The binder covers a mostly helical face of a GpW protein from Alphaproteobacteria, together with the target's extended C-terminal tail. Both regions mix positively charged side chains with hydrophobic ones. The binder, a 92-residue miniprotein, lays its second helix across the helical face and meets the tail with two loops and nearby helical residues.

Target sequence: MSISSIIQIGGEDVDINAPCDVVTALKKRLIAVASGSSELIIRMGGEEVTFSKANVTQLKSLIADYEGQCARANGKGRQGRSRRLRFI

Starting binder: SGEDEMSAEDFARYLRERMGASDEEAEIGEIMMDLFLDYLDRNGMSPDEIRISLEDFVRIFREIIALRKQLSPDELIEMFTEAVLAAAAAAQ

A model of the two together, with the target as the first chain:
């Protein structure tokens, strides 16, 4: 059984081995946590972590970690350049 | 030249400094723009393909986040993404 690779982010099942999917799920929930409208519960292997506005910095650190993993999974090394949108 | 080019962090700074946004609003702006850029990457779209004014981008952002207490995070980013793409298509 591969249940150990599946974590729950706000009730959404996400494969921890798919770090880009983890990033997306966490960022979506960060909107609600940062606004104070809800808490985020992450369940992993019987462990449960709760993020709220009070510890949102730790959630941001977790997102940064998975962003690095996502970049490596896509064949990209550490990048020093931000993505940009050019407005007209 | 005459073009504005912004990262998600630049957009948050713009919201704070030029639009009078609260720290919360600017932080949400950073997150939503970051998710929009993620969407473009996942769909093989270049940011350069998105032709939208900063004015329209800010307007759409503010209209959508005004609903943040009524909509799920999934609904917020979906509506934002769809509105930006629609505005960009209309500008073509």
């Amino acid at each position: 059984m591969s249940i150990s690779s599946i974590i729950q982010i706000g009730g959404e099942d996400v494969d921890i081995n798919a770090p880009c999917d983890v990033v997306t799920a966490l960022k979506k929930r960060l909107i609600a946590v940062a606004s104070g409208s809800s808490e985020l519960i992450i369940r992993m292997g019987g462990e449960e972590v709760t993020f709220s506005k009070a510890n949102v910095t730790q959630l941001k650190s977790l997102i940064a970690d998975y962003e690095g993993q996502c970049a490596r999974a896509n064949g990209k090394g550490r990048q020093g350049r931000s993505r940009r949108l050019r407005f007209i | 030249s005459g073009e504005d080019e912004m990262s998600a962090e630049d957009f948050a700074r713009y919201l704070r400094e030029r639009m009078g946004a609260s720290d919360e609003e600017a932080e949400i702006g950073e997150i939503m723009m970051d998710l929009f850029l993620d969407y473009l990457d996942r769909n093989g779209m270049s940011p350069d393909e998105i032709r939208i004014s900063l004015e329209d981008f800010v307007r759409i952002f503010r209209e959508i986040i005004a609903l943040r207490k009524q909509l799920s995070p999934d609904e917020l980013i979906e509506m934002f993404t769809e509105a930006v793409l629609a505005a960009a298509a209309a500008a073509q």

Structures and binding changes alike are computed, not measured, reflecting how a prediction model rates each variant's interface. Each variant is made from the current lead, initially the starting binder, and compared with it. Replacements are always in the binder.

Q: What happens on changing aspartate 4 to asparagine in the opening loop and lysine 69 to asparagine in the third helix?

A: The variant scores about level and is set aside. Asn4 keeps the backbone hydrogen bond to target Phe87, which needs no particular side chain, and adds packing there. Asn69 loses lysine's hydrogen bond to the backbone of target Ser35 and only grazes Ser37.

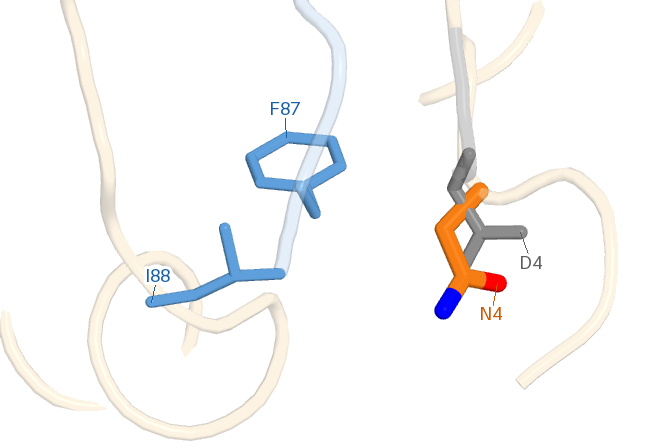
Aspartate 4 to asparagine near target Phe87 and Ile88, with the old side chain gray, the new one orange and target residues blue. Throughout, dashed lines are the polar contacts of just the one model drawn; a bond that most other predictions lack is treated as absent in the text.

Q: How about isoleucine 31 to phenylalanine with methionine 32 to glutamate, both in the second helix?

A: Computed binding holds steady, so the lead stays. Binder Ile31 rests on target Lys27, Leu30 and Ile31; the larger ring gives up Lys27 but reaches Ala34 and Lys60. Glu32 leans on target Ile31, which methionine only brushes. The patch seems to accept different hydrophobic shapes.

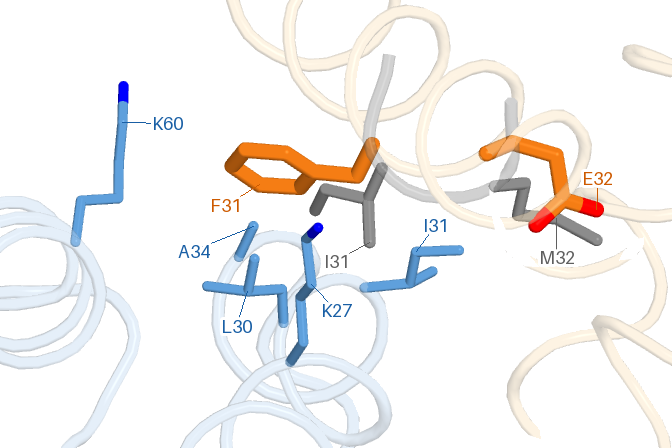
Isoleucine 31 to phenylalanine and methionine 32 to glutamate, with target Lys27, Leu30, Ile31, Ala34 and Lys60.

Q: What follows from aspartate 41 to asparagine, late in the second helix, plus lysine 69 to arginine?

A: The prediction is a tie, and neither replacement is kept. Neutral Asn41 loses the salt bridge to target Arg83, while Arg69 gives up the hydrogen bond to target Ser35. Neither bond appears essential.

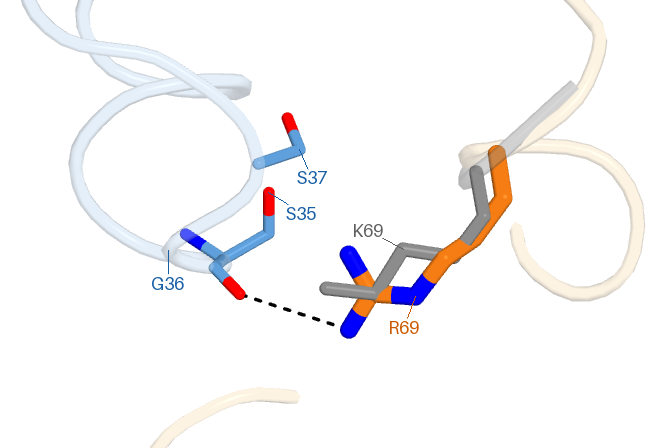
Lysine 69 to arginine beside target Ser35, Gly36 and Ser37.

Q: What does aspartate 34 to serine do in the middle of the second helix?

A: The variant is predicted to bind more tightly and becomes the current lead. Asp34 forms salt bridges with target Lys27 and Arg83, but also sits close to the negatively charged Glu67. Small, neutral serine hydrogen-bonds to Lys27, and binder Arg42 gains a hydrogen bond to target Thr24. Relief from charge repulsion plausibly outweighs the lost bridges.

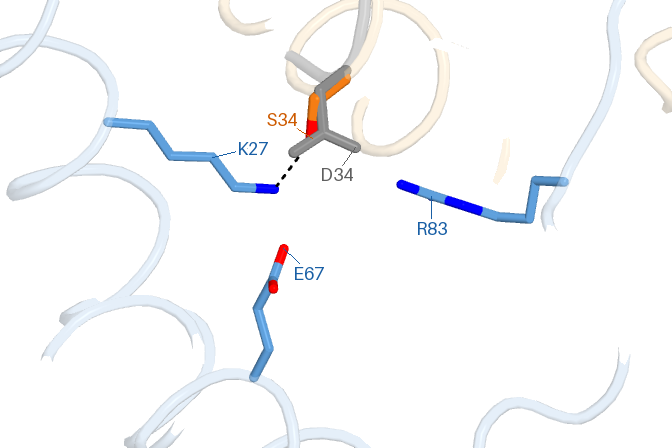
Aspartate 34 to serine among target Lys27, Glu67 and Arg83.

Q: How does aspartate 4 to asparagine fare alongside isoleucine 31 to leucine?

A: It scores on a par with the current lead, which stands. Asn4 preserves the backbone bond to target Phe87, and leucine covers the same target residues as isoleucine: Lys27, Leu30 and Ile31. Similar side chains are doing similar work.

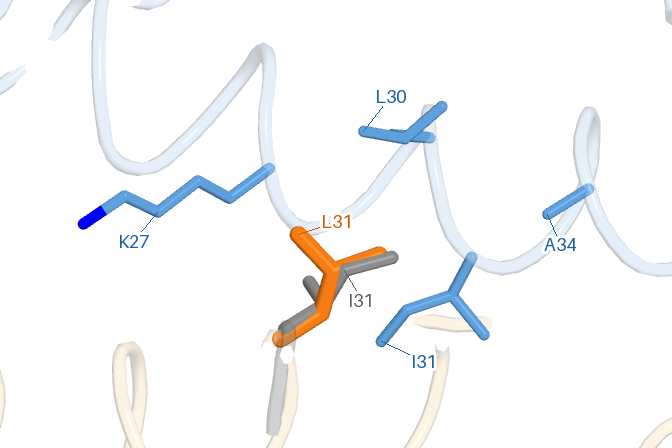
Isoleucine 31 to leucine against target Lys27, Leu30, Ile31 and Ala34.

Q: What about glutamate 5 to tyrosine in the opening loop, with aspartate 41 to glutamate?

A: Predicted binding hardly moves, and the pair is dropped. Tyr5 lies along target Arg84 and Arg86, as glutamate does, and also touches Leu85. The longer Glu41 keeps the salt bridge to target Arg83 and adds another to Lys76. Extra contacts need not improve a prediction.

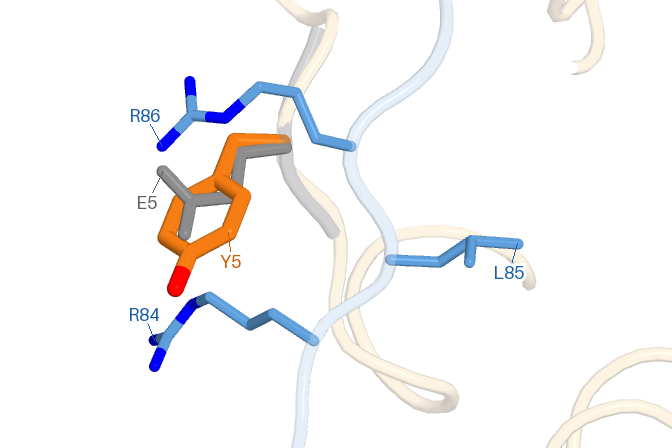
Glutamate 5 to tyrosine along target Arg84, Leu85 and Arg86.

Q: Where do serine 34 to aspartate and phenylalanine 36 to leucine, both in the second helix, leave the design?

A: It comes out behind in the prediction, so Ser34 and Phe36 stay. Asp34 recovers its salt bridges to target Lys27 and Arg83, along with its closeness to Glu67. Leu36 loses a faint contact with target Leu85. Renewed repulsion fits the earlier result at position 34, though leucine may contribute.

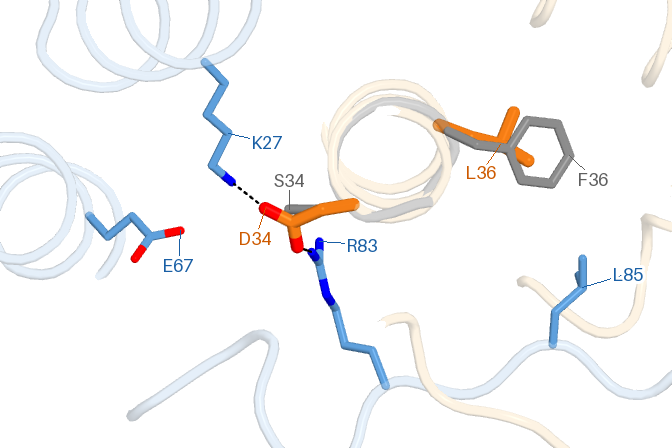
Serine 34 to aspartate and phenylalanine 36 to leucine, with target Lys27, Glu67, Arg83 and Leu85.

Q: What comes of leucine 35 to proline in the second helix and isoleucine 50 to valine in the following loop?

A: Computed binding goes down sharply, and the variant is discarded. Leu35 nestles against target Thr24, Lys27 and Lys28, whereas proline makes no lasting contact. Val50 still meets target Leu85. Proline, which lacks the backbone NH a helix uses for hydrogen bonding, is the likelier cause, but it is not tested alone.

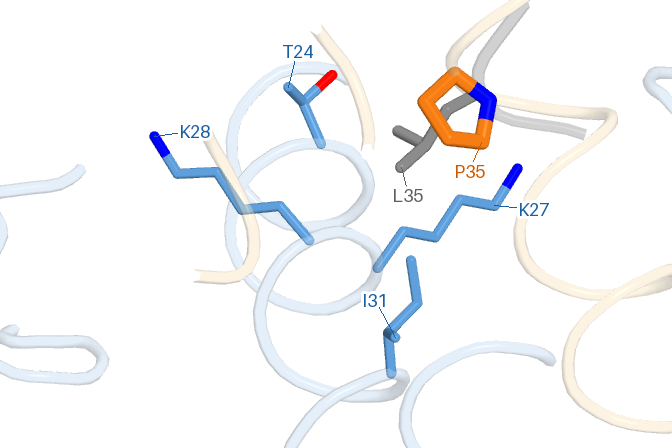
Leucine 35 to proline near target Thr24, Lys27, Lys28 and Ile31.

Q: What is the effect of leucine 37 to phenylalanine in the second helix and leucine 54 to tryptophan in the third?

A: The variant scores much the same and is not adopted. Phe37 retains leucine's contacts with target Arg83 and spreads onto Arg84 and Leu85. Trp54, like leucine, rests on target Phe87. The tail seems to have room for these rings without rewarding them.

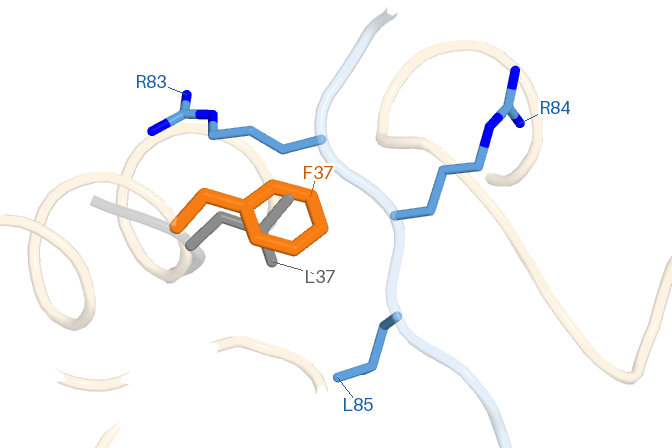
Leucine 37 to phenylalanine beside target Arg83, Arg84 and Leu85.

Q: And leucine 37 to tyrosine on its own?

A: The prediction is essentially unchanged, so leucine remains. Tyrosine extends the packing from target Arg83 to Arg84 and Leu85, and trades a backbone hydrogen bond involving Arg83 for a bond to the backbone of Leu85. These changes may simply balance.

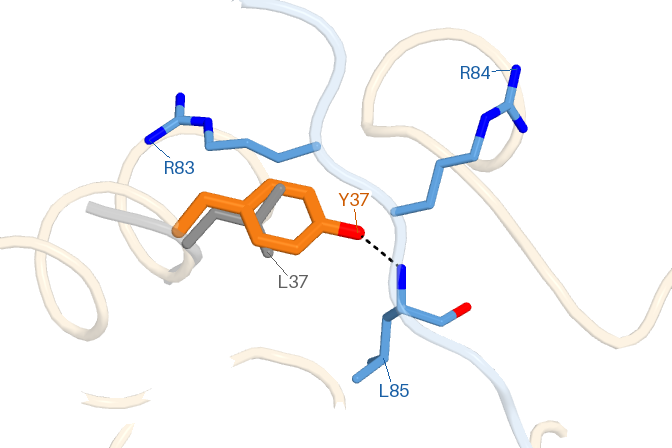
Leucine 37 to tyrosine beside target Arg83, Arg84 and Leu85.

Q: What happens with aspartate 38 to glutamine in the second helix and arginine 68 to threonine in the third?

A: This variant is predicted to bind more weakly and is left behind. Asp38 bridges target Lys27 and Arg83; neutral glutamine instead hydrogen-bonds to Thr24, and binder Arg42 loses its own bond there. Position 68 trades a glancing contact with target Ser35 for a backbone hydrogen bond with Ser37. The missing negative charge is a likely explanation, though the paired replacements prevent certainty.

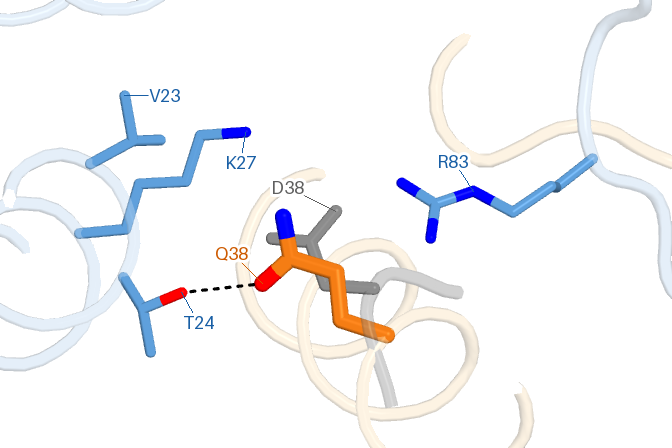
Aspartate 38 to glutamine among target Val23, Thr24, Lys27 and Arg83.

Q: How does the design respond to aspartate 41 to tryptophan with arginine 68 to lysine?

A: Computed binding goes up, and both replacements enter the current lead. In place of the salt bridge to target Arg83, Trp41 spreads over Cys20, Cys70, Asn74, Lys76 and Arg78. Binder Arg42 also settles against Cys20, while Lys68 has no consistent target contact. The broad ring may help by covering more surface, but its share is not isolated.

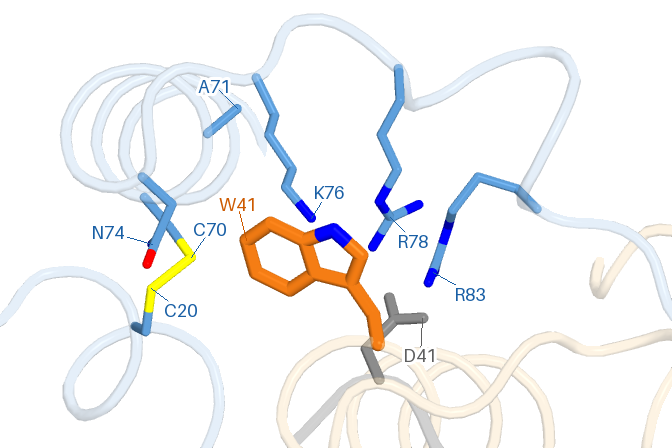
Aspartate 41 to tryptophan, with target Cys20, Cys70, Asn74, Lys76, Arg78 and Arg83.

Q: What about lysine 69 to asparagine together with isoleucine 77 to valine in the fourth helix?

A: The pair comes out ahead in the prediction and is carried forward as the current lead. Position 69 has no stable hold on the target before or after. Val77 touches target Lys28 as isoleucine does, and binder Asp74 stops packing against that lysine. The contacts do not explain the gain.

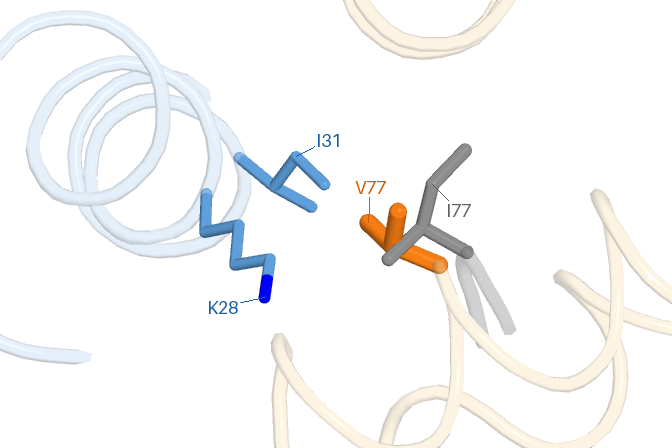
Isoleucine 77 to valine near target Lys28 and Ile31.

Q: What does serine 53 to alanine do in the loop just before the third helix?

A: It scores far below the current lead, so serine stays. Ser53 only skims target Phe87 and Ile88, yet with alanine the binder shifts on the target, and binder Asp4 and Glu24 lose their packing on Phe87 and Ser35, respectively. A serine hydroxyl often caps the start of a helix, so this one may support the binder's own shape.

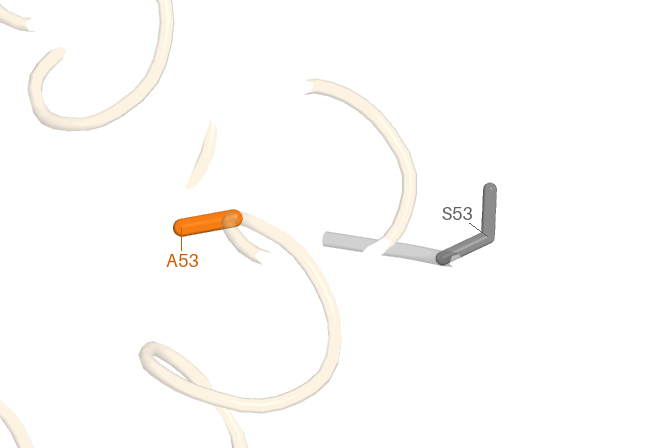
Serine 53 to alanine, with the old binder laid onto the new pose and no target residue close enough to be drawn.

Q: How does glutamate 24 to leucine fare early in the second helix?

A: Computed binding stays about where it is, and glutamate is retained. Either side chain rests on target Ser35, although binder Glu27 and Ile28 lose some packing in the variant. A small polar partner probably offers leucine little hydrophobic surface to bury.

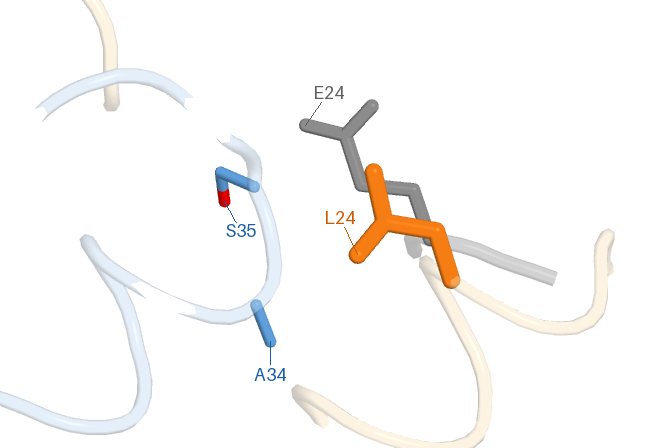
Glutamate 24 to leucine beside target Ala34 and Ser35.

Q: What results from serine 7 to threonine in the opening loop?

A: The two score alike, leaving the lead as it is. Serine only brushes target Arg83 and Arg84, while threonine, with its extra methyl group, packs against Arg84. Binder Met33 loses contact with target Leu85, perhaps offsetting that.

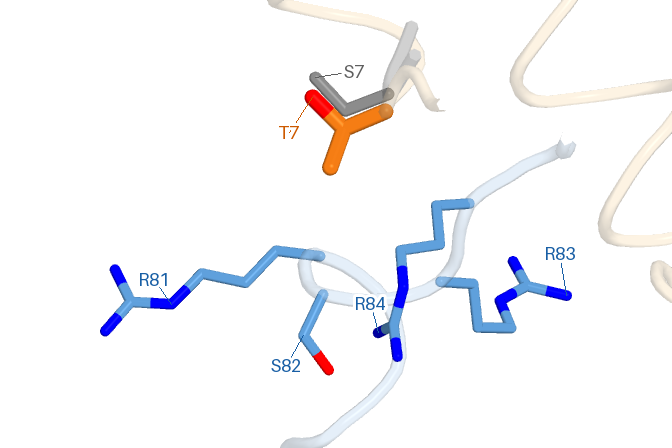
Serine 7 to threonine near target Arg81, Ser82, Arg83 and Arg84.

Q: What happens on changing tryptophan 41 to glutamate?

A: The prediction shows no real difference, and Trp41 stays. Glutamate exchanges the ring's packing on target Cys20, Cys70, Asn74 and Gln79 for salt bridges to Lys76 and Arg83. This site seems to accept either chemistry, which cautions against crediting the earlier gain to tryptophan alone.

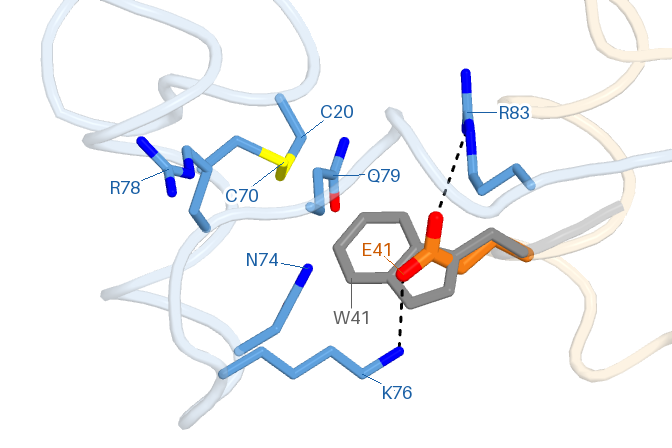
Tryptophan 41 to glutamate, with target Cys20, Cys70, Asn74, Lys76, Gln79 and Arg83.

The best design overall carries aspartate 34 to serine, aspartate 41 to tryptophan, arginine 68 to lysine, lysine 69 to asparagine and isoleucine 77 to valine. It scores far above the starting binder, and its interface is predicted with confidence.

Final binder: SGEDEMSAEDFARYLRERMGASDEEAEIGEIMMSLFLDYLWRNGMSPDEIRISLEDFVRIFREIIALKNQLSPDELVEMFTEAVLAAAAAAQ

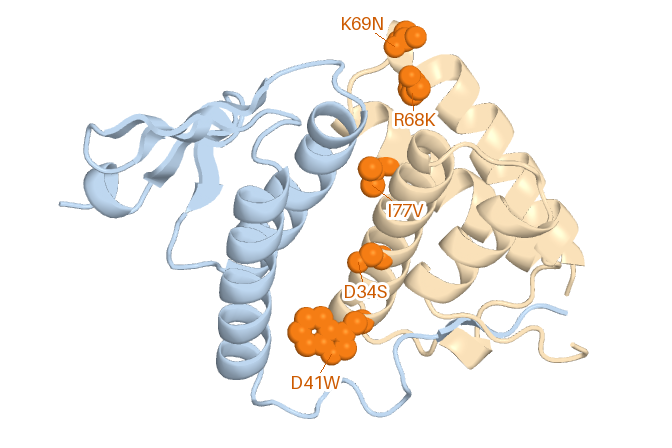
The whole final complex, with the target pale blue, the binder pale orange and side chains that differ from the start as orange spheres.

On this target's helical face, the predictions favor hydrophobic side chains at binder positions 31 and 35, covering target Leu30, Ile31 and the stems of Lys27 and Lys28. They favor small, neutral serine at 34 near target Glu67, and probably an acid at 38 to pair with Lys27 and Arg83. Position 41 accepts a broad ring or an acid.

Along the tail, the modelled interface rests on backbone hydrogen bonds from binder residues 4, 6 and 52, with binder Met6, Ile50, Ile52, Leu54 and Phe57 gathered around target Leu85 and Phe87. Binder Asp10, Glu27 and Asp74 pair with target Arg84, Lys60 and Lys28, respectively, though these acids are never varied.

Larger rings at 31, 37 and 54 bring no evident predicted benefit. The predictions argue against aspartate at 34, against alanine in place of Ser53 and, less directly, against proline at 35 or removing the charge at 38.